The starting design is a 66-residue minibinder, with three strands followed by a helix, set against a bacterial transposase IS200-like domain-containing protein.

Target sequence: MARPLRLEYENAVYHVTSRGNSGTEIFIEDVDREHFLEVLANAIDRFGWICHAYCLMATHYHILIETSEPNLSRGMRHLNGVYTQWFNRQHARFGHLVQGRFKSILVEKESYLLELAHYIVINPVR

Starting binder sequence: MKVLKGNVKIRTYKGKPYAELSAYVEDDNGDILQIVFITDPNELTKEELREKALEAAKIFLELIEQ

A model of the two together, with the target as the first chain:
Amino acid sequence: MARPLRLEYENAVYHVTSRGNSGTEIFIEDVDREHFLEVLANAIDRFGWICHAYCLMATHYHILIETSEPNLSRGMRHLNGVYTQWFNRQHARFGHLVQGRFKSILVEKESYLLELAHYIVINPVR
Amino acid sequence: MKVLKGNVKIRTYKGKPYAELSAYVEDDNGDILQIVFITDPNELTKEELREKALEAAKIFLELIEQ
């Protein structure tokens, strides 16, 4: 198996995980979660994504993102970068908040989207 | 991890309705996690959407635990 440099596809669904450096909390207060979701909504609009699911934990997050163009890495850099800049200002921090390489797993549409997509077809955030 | 319950909110973004489906999950430490799914309500009742959220959460948890 070739070692991927992050294969990115149009019309693909990814389970994406980003984690704070060295176990650092990336969501300390509810305002942090609310702002992350604002940045996520902006990234969705900017990059033409569909977000199917999210789960925000203290030190990491999971998102289920569908891309229309092969732009996952560009969009993730925007999402994490904008959130990090805001987080650092809010909490008087400097430097990287989130590990530089997010984890992504290509999700087979049959294994997940069949049960949701039968009733869920369209991006609701447009 | 164990799925506990679901909740459904119908929200509006830029004039379009969408369903926010929450599944609450208890991890092995007893902490409560919230998994949120974003979908088109598609004329389904809140109870039908809630049932779909619980099913989707089980599948999502299997993905996470791999």

The binder's third strand lies alongside a target strand, with Val36 and Ile38 making backbone hydrogen bonds to the target's Tyr54 and His52. Its helix rests against the target's His15, His62, Tyr112 and a loop that includes Leu116 and Tyr119. All structures and binding outcomes here are computed estimates, untested by experiment. Each round makes substitutions in the parent, meaning the best design so far.

The first round is Phe37Tyr/Ala56Gly. The binder's Phe37 touches the target's Ala53, and its Ala56 touches Leu116. Is the variant an improvement or a regression in predicted binding? A large regression, with no reliable placement on the target. Tyrosine adds a hydroxyl at a nonpolar contact, while glycine removes a methyl group and tends to loosen helices, so either could be responsible.

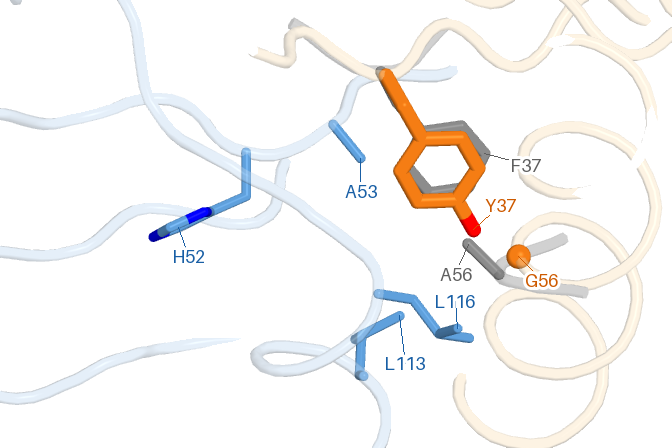
Phe37Tyr/Ala56Gly near the target's Ala53 and Leu116, with old side chains in gray, new ones in orange and target residues in blue. These views use one predicted model apiece and draw its polar contacts as dashes; some don't hold up in repeat predictions, and the text doesn't count them.

Next comes Val36Asp/Leu63Asn. Val36 pairs with the target's Tyr54 and leans on its side chain, while Leu63 meets His15 and Tyr112. Does this sacrifice predicted binding strength? Yes, a great deal, and the binder's position becomes uncertain. Both substitutions put polar groups against target rings, probably giving up hydrophobic contact. Aspartate is also a poor strand former.

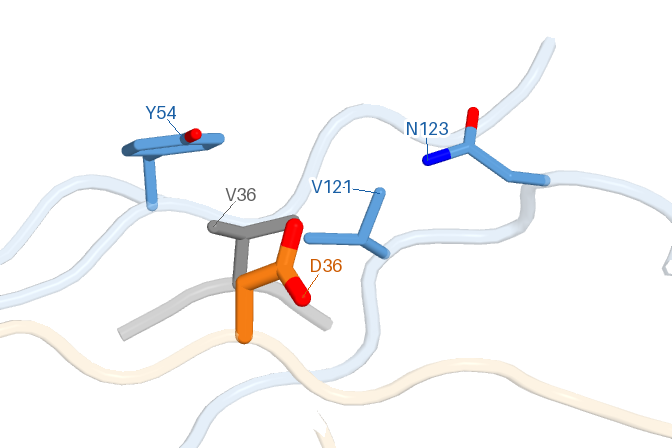
Val36Asp beside the target's Tyr54, Val121 and Asn123.

Glu55Asn/Phe60Lys alters the helix, where Glu55 sits near the like charge of the target's Glu115 and Phe60 touches His62. Would it be expected to bind more weakly than the parent, or more strongly? Far more weakly, with no dependable docking. Any relief from charge repulsion may be outweighed by replacing an interface ring with a charged lysine.

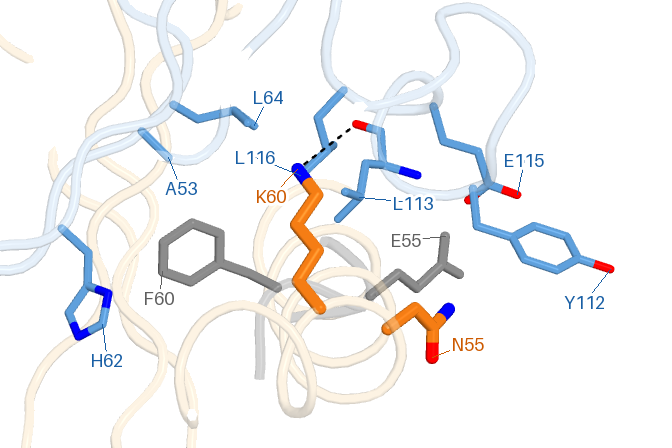
Glu55Asn/Phe60Lys with the target's His62, Tyr112 and Glu115.

In Ile59His/Phe60Ile, the binder's Ile59 starts against the target's Tyr112 and Glu115, and Phe60 against His62. Does modeled binding improve or regress? It regresses sharply, and no convincing complex forms. Isoleucine may not fill the space of a phenyl ring, or histidine may be too polar at 59. The pair cannot separate these explanations.

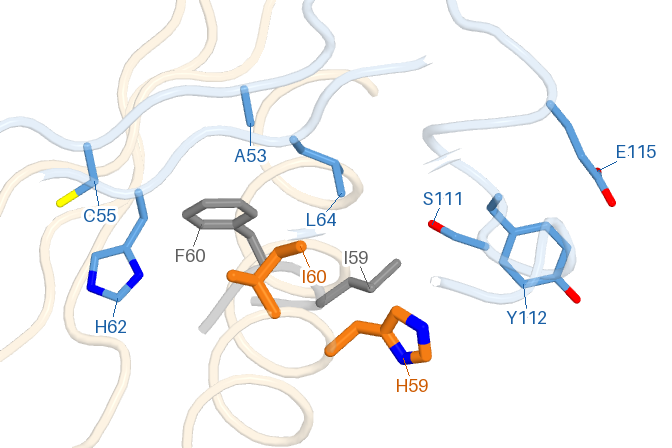
Ile59His/Phe60Ile with the target's His62, Tyr112 and Glu115.

Tyr13His changes a first-strand residue that hydrogen bonds to the target's Asp45. Is predicted strength sacrificed? No, it is preserved. Histidine can also donate a hydrogen bond, and it keeps this one. The binder shifts, bringing Asn42 and Leu44 to the target's Ile120 and letting Glu55 bond to Tyr112, which Leu63 leaves. With no net gain, the parent stays.

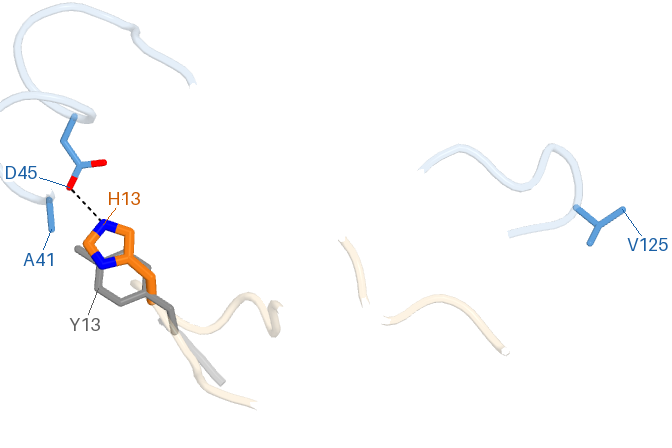
Tyr13His beside the target's Asp45.

Phe37Arg/Lys52Met replaces the binder residues touching the target's Ala53 and Tyr119, respectively. Should we expect weaker binding or stronger? Much weaker, and the binder finds no clear seat. A long, charged arginine seems ill suited to the nonpolar spot over Ala53, though the methionine may contribute.

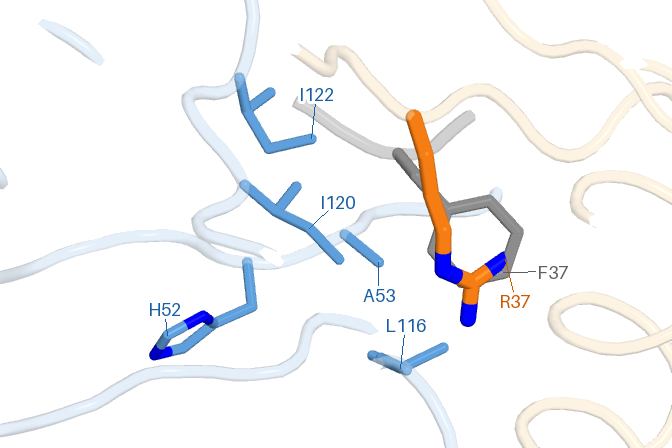
Phe37Arg among the target's Ala53, Leu116 and Ile120.

Tyr18Phe removes a hydroxyl from a second-strand residue with no lasting target contact. Is that a predicted improvement or a regression? Neither; it performs on par and is not kept. The binder shifts and Phe18 reaches the target's Ile122, but Leu63 loses Tyr112, so the changes may cancel.

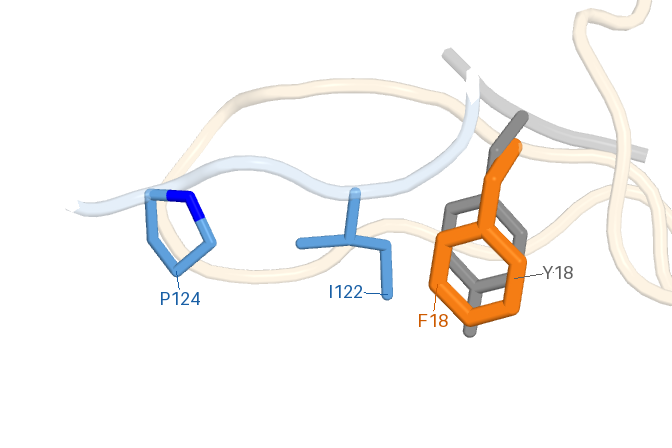
Tyr18Phe near the target's Ile122 and Pro124.

Ile64Met sits near the end of the helix, where isoleucine touches the target's His62. Does it cost any predicted strength? No, strength improves, and this becomes the parent. Met64 still meets His62, while the binder's Phe60 gains His15 and Leu63 loses Tyr112. The flexible, unbranched methionine may let the helix settle more comfortably against the target's sheet.

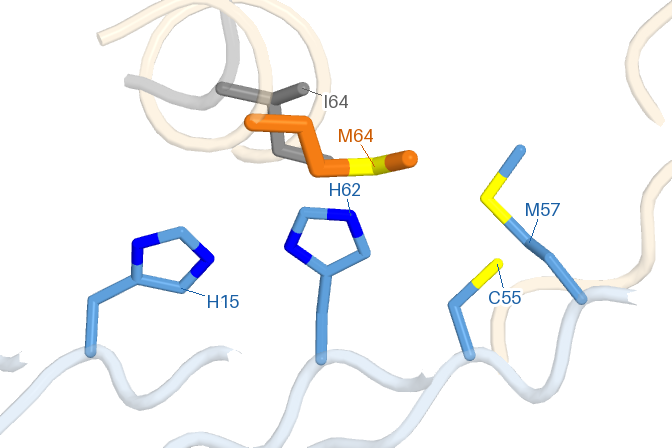
Ile64Met with the target's His15, Cys55, Met57 and His62.

Leu54Phe enlarges a helix residue that makes no consistent contact with the target. Would modeled binding be weaker or stronger? Weaker, so it is dropped. Phenylalanine makes no steady contact either, and the interface offers no explanation for the loss.

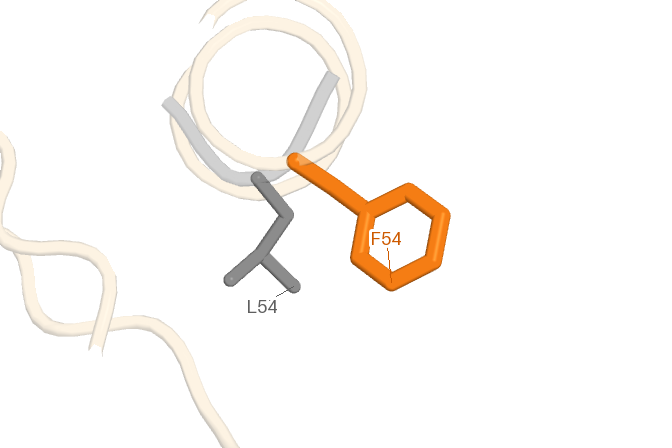
Leu54Phe, with no target residue close enough to be drawn.

Phe37Tyr now appears alone, in a parent whose Phe37 touches the target's Ala53 and Leu113. Does predicted binding improve or regress? It regresses badly. Tyr37 keeps Ala53 but loses Leu113, and the binder's Phe60 comes away from His15. The only chemical difference is a hydroxyl, which suggests little room for a longer side chain with a polar tip. This substitution could also account for much of the first round's loss.

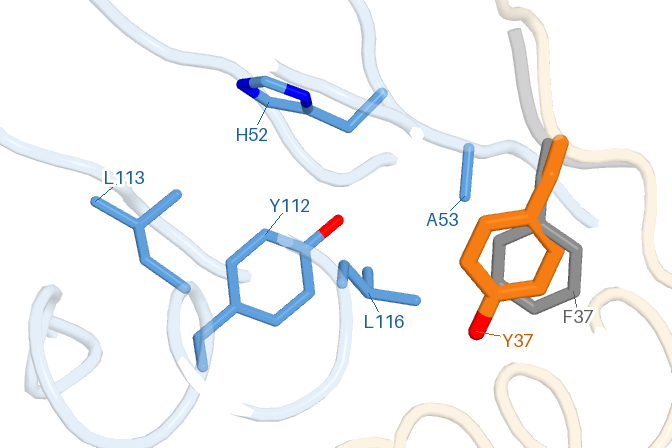
Phe37Tyr with the target's Ala53, Tyr112 and Leu113.

In Thr39Val/Ala56Leu, the binder's Thr39 only grazes the target's Ala117 and Ile120, while Ala56 touches Leu116. Is computed strength sacrificed? No, it improves, and both substitutions pass into the new parent. The binder shifts, with Val39 against the target's Tyr119 and Leu56 against Leu116. Extra nonpolar surface plausibly suits this largely hydrophobic loop, although neither substitution can take the credit alone.

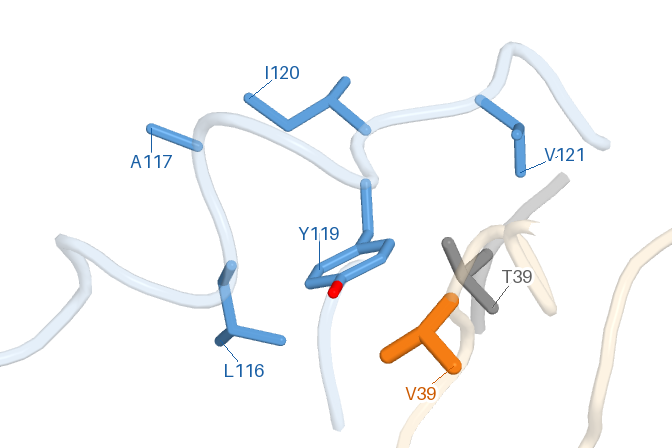
Thr39Val beside the target's Ala117, Tyr119 and Ile120.

Ile35Ala/Gln66Gly trims two side chains. Ile35 rests on the target's Cys55, and the terminal Gln66 has a hydrogen bond to Lys103 involving backbone. Is the expected binding weaker or stronger? Far weaker, with no trustworthy arrangement of the two chains. Losing isoleucine's bulk and strand preference is a plausible cause, but the glycine cannot be ruled out.

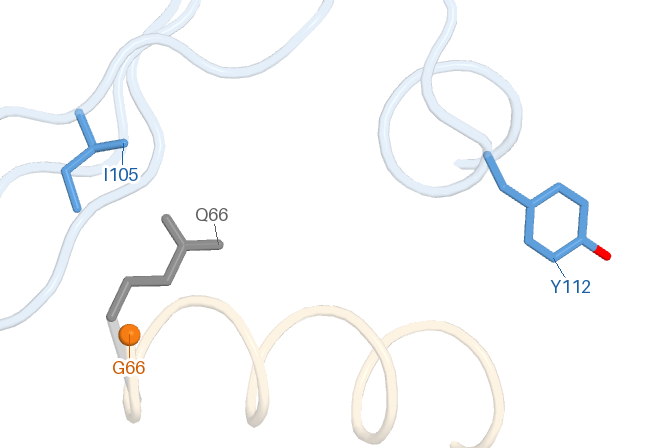
Gln66Gly near the target's Ile105 and Tyr112.

Val36Leu/Ile38Ser changes the residues whose backbones pair with the target's Tyr54 and His52. Is it an improvement or a regression in the prediction? A large regression. Leu36 keeps its hold on Tyr54, but Ser38 loses the pairing with His52, instead touching Ile120 and bonding to the backbone of Val121. New contacts from the binder's helix to Tyr112, Leu113 and His15 do not compensate. The broken strand pairing is the likeliest cause.

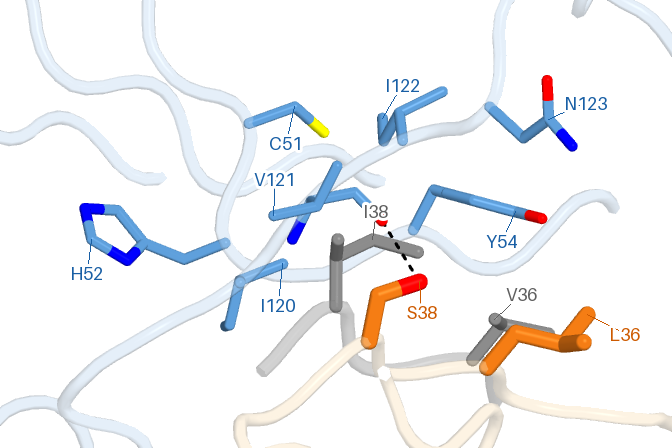
Val36Leu/Ile38Ser with the target's His52, Tyr54, Ile120 and Val121.

Asp40Pro alters a binder loop residue that touches the target's Tyr119. Does it give up predicted strength? No, strength holds about level, and the parent stays. The binder shifts, putting Pro40 against the target's Val121 and Asn42 against Ile120. Ile38 gains Tyr54 and Lys14 forms a salt bridge with Asp45, while Leu63 loses a hydrogen bond to His15. Added contacts need not add predicted affinity.

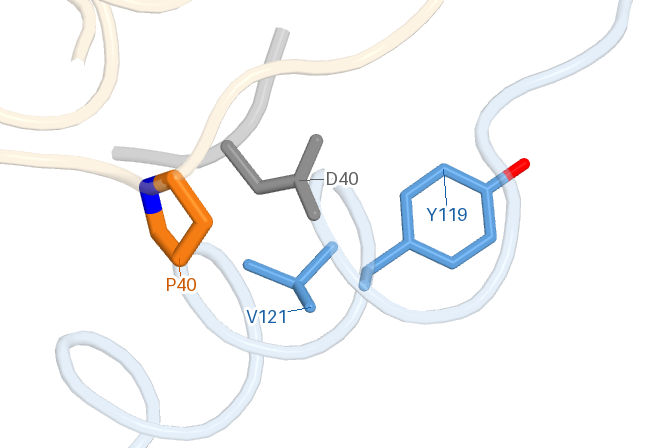
Asp40Pro near the target's Tyr119 and Val121.

Phe37Leu/Glu62Asp changes the ring over the target's Ala53 and a helix residue with no regular target contact. Would it be predicted to bind more weakly or more strongly? More weakly. Leu37 still touches Ala53 and Asp62 stays off the target, while Met64 gains Cys55 and Leu63 loses contact with His15. A flat ring may fit better at 37, or aspartate may weaken the helix.

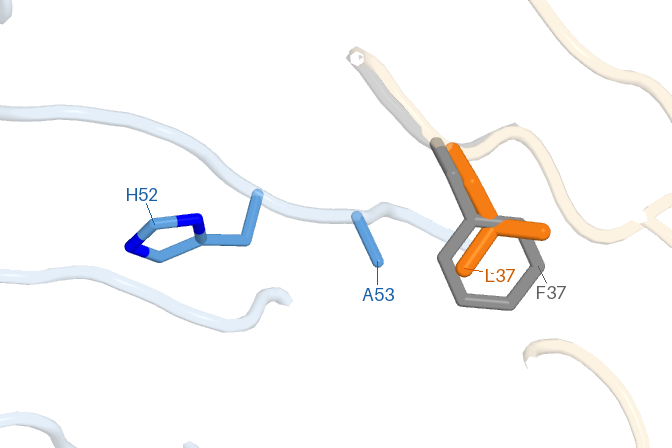
Phe37Leu beside the target's His52 and Ala53.

In Leu33Ile/Ile59Ala, the original residues touch the target's Met57 and Tyr112, respectively. Does computed binding improve or regress? Neither, so the parent is unchanged. Ile33 keeps Met57, and Ala59 touches both Tyr112 and Leu113. The binder's Leu56 gains Ala117, while Leu63 loses its hydrogen bond to His15. Position 59 apparently does not need bulk, at least in this pairing.

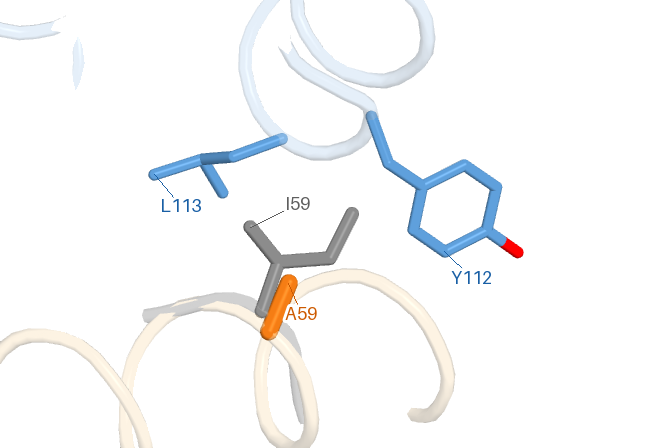
Ile59Ala beside the target's Tyr112 and Leu113.

Phe37His/Ile38Phe changes neighbors in the third strand, where Phe37 touches the target's Ala53 and Ile38 pairs with His52. Is predicted strength sacrificed? No, it improves, and the pair is carried forward. His37 touches Ala53 and Tyr112. Phe38 keeps the backbone pairing and adds side-chain contact with Tyr54, Val121 and Ile122. As the binder shifts, its Arg11 reaches Arg126 and its Lys16 and Pro17 reach Tyr119, while Leu56 leaves Leu116 and Leu63 loses its hydrogen bond to His15. Phenylalanine probably fills a hydrophobic patch, and histidine offers a compact ring where longer residues fare poorly, but their separate contributions are unknown.

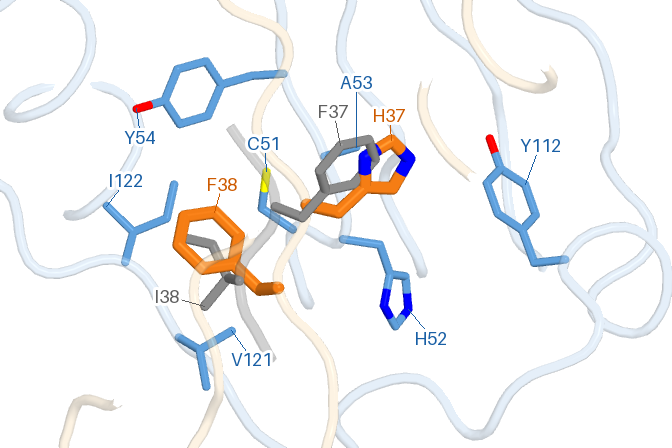
Phe37His/Ile38Phe with the target's Ala53, Tyr54, Tyr112, Val121 and Ile122.

Val8Ala/Tyr13His changes the first strand. Val8 has no persistent target contact, and Tyr13 now lies against the target's Ile120 and Val121. Is modeled binding weaker or stronger? Probably neither, and the parent stands. Ala8 stays clear of the target, His13 only brushes Ile120, and the binder's Lys16 loses Tyr119. These contacts seem to matter little.

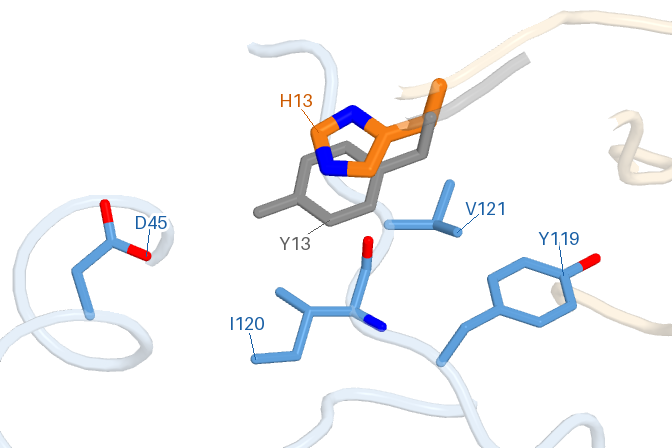
Tyr13His near the target's Tyr119, Ile120 and Val121.

Val39Asp puts a charge where valine now touches the target's Leu114. Is this a predicted improvement or a regression? Neither; it is on par and is not adopted. Asp39 makes no steady contact, and the binder's Arg11, Pro17 and Gln66 lose their links to Arg126, Tyr119 and Ile105. In this arrangement, position 39 may be exposed enough for a charge to stay in water.

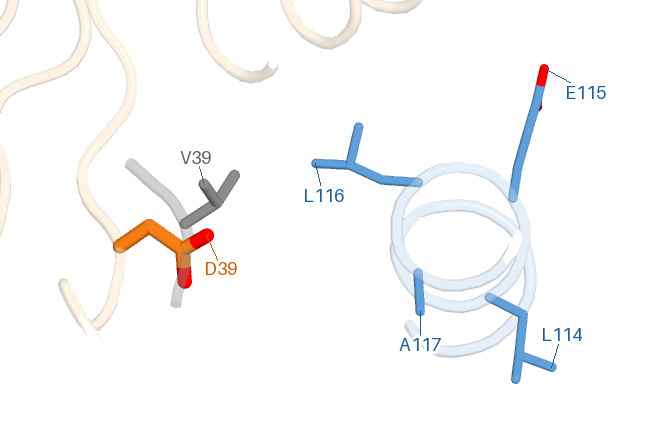
Val39Asp near the target's Leu114 and Glu115.

The best design overall therefore carries Phe37His/Ile38Phe/Thr39Val/Ala56Leu/Ile64Met. Its predicted binding is far better than that of the start, and its interface is modeled with confidence.

Final binder sequence: MKVLKGNVKIRTYKGKPYAELSAYVEDDNGDILQIVHFVDPNELTKEELREKALELAKIFLELMEQ

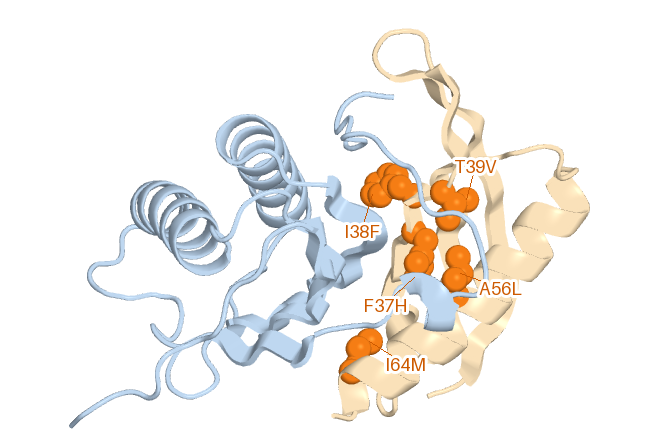
The whole final complex, with the target in pale blue, the binder in pale orange and side chains that differ from the start as orange spheres.

Against this target, the predictions favor a binder strand that pairs with His52 and Tyr54 through the backbones of positions 38 and 36. Its side chains should be largely hydrophobic: isoleucine at 35 over the target's Cys55, valine at 36 against Tyr54, and phenylalanine at 38 reaching Val121 and Ile122. Position 37, over Ala53, does best with a compact ring, either phenylalanine or histidine accompanied by Phe38.

On the binder's helix, the predictions favor nonpolar residues: Leu56 against the target's Tyr112 and Leu114, Phe60 against His15, Ala53 and His62, Leu63 against His15, Val107 and Tyr112, and Met64 against His62. Binder positions 13, 18, 39 and 40 are more forgiving, and 59 can be small.

The clearest things to avoid are tyrosine at 37 and, for less evident reasons, phenylalanine at 54. The predictions also disfavor arginine or leucine at 37, polar residues at 36, 38, 60 or 63, and smaller side chains at 35, 56 or 60, though each of those warnings comes from substitutions made in pairs.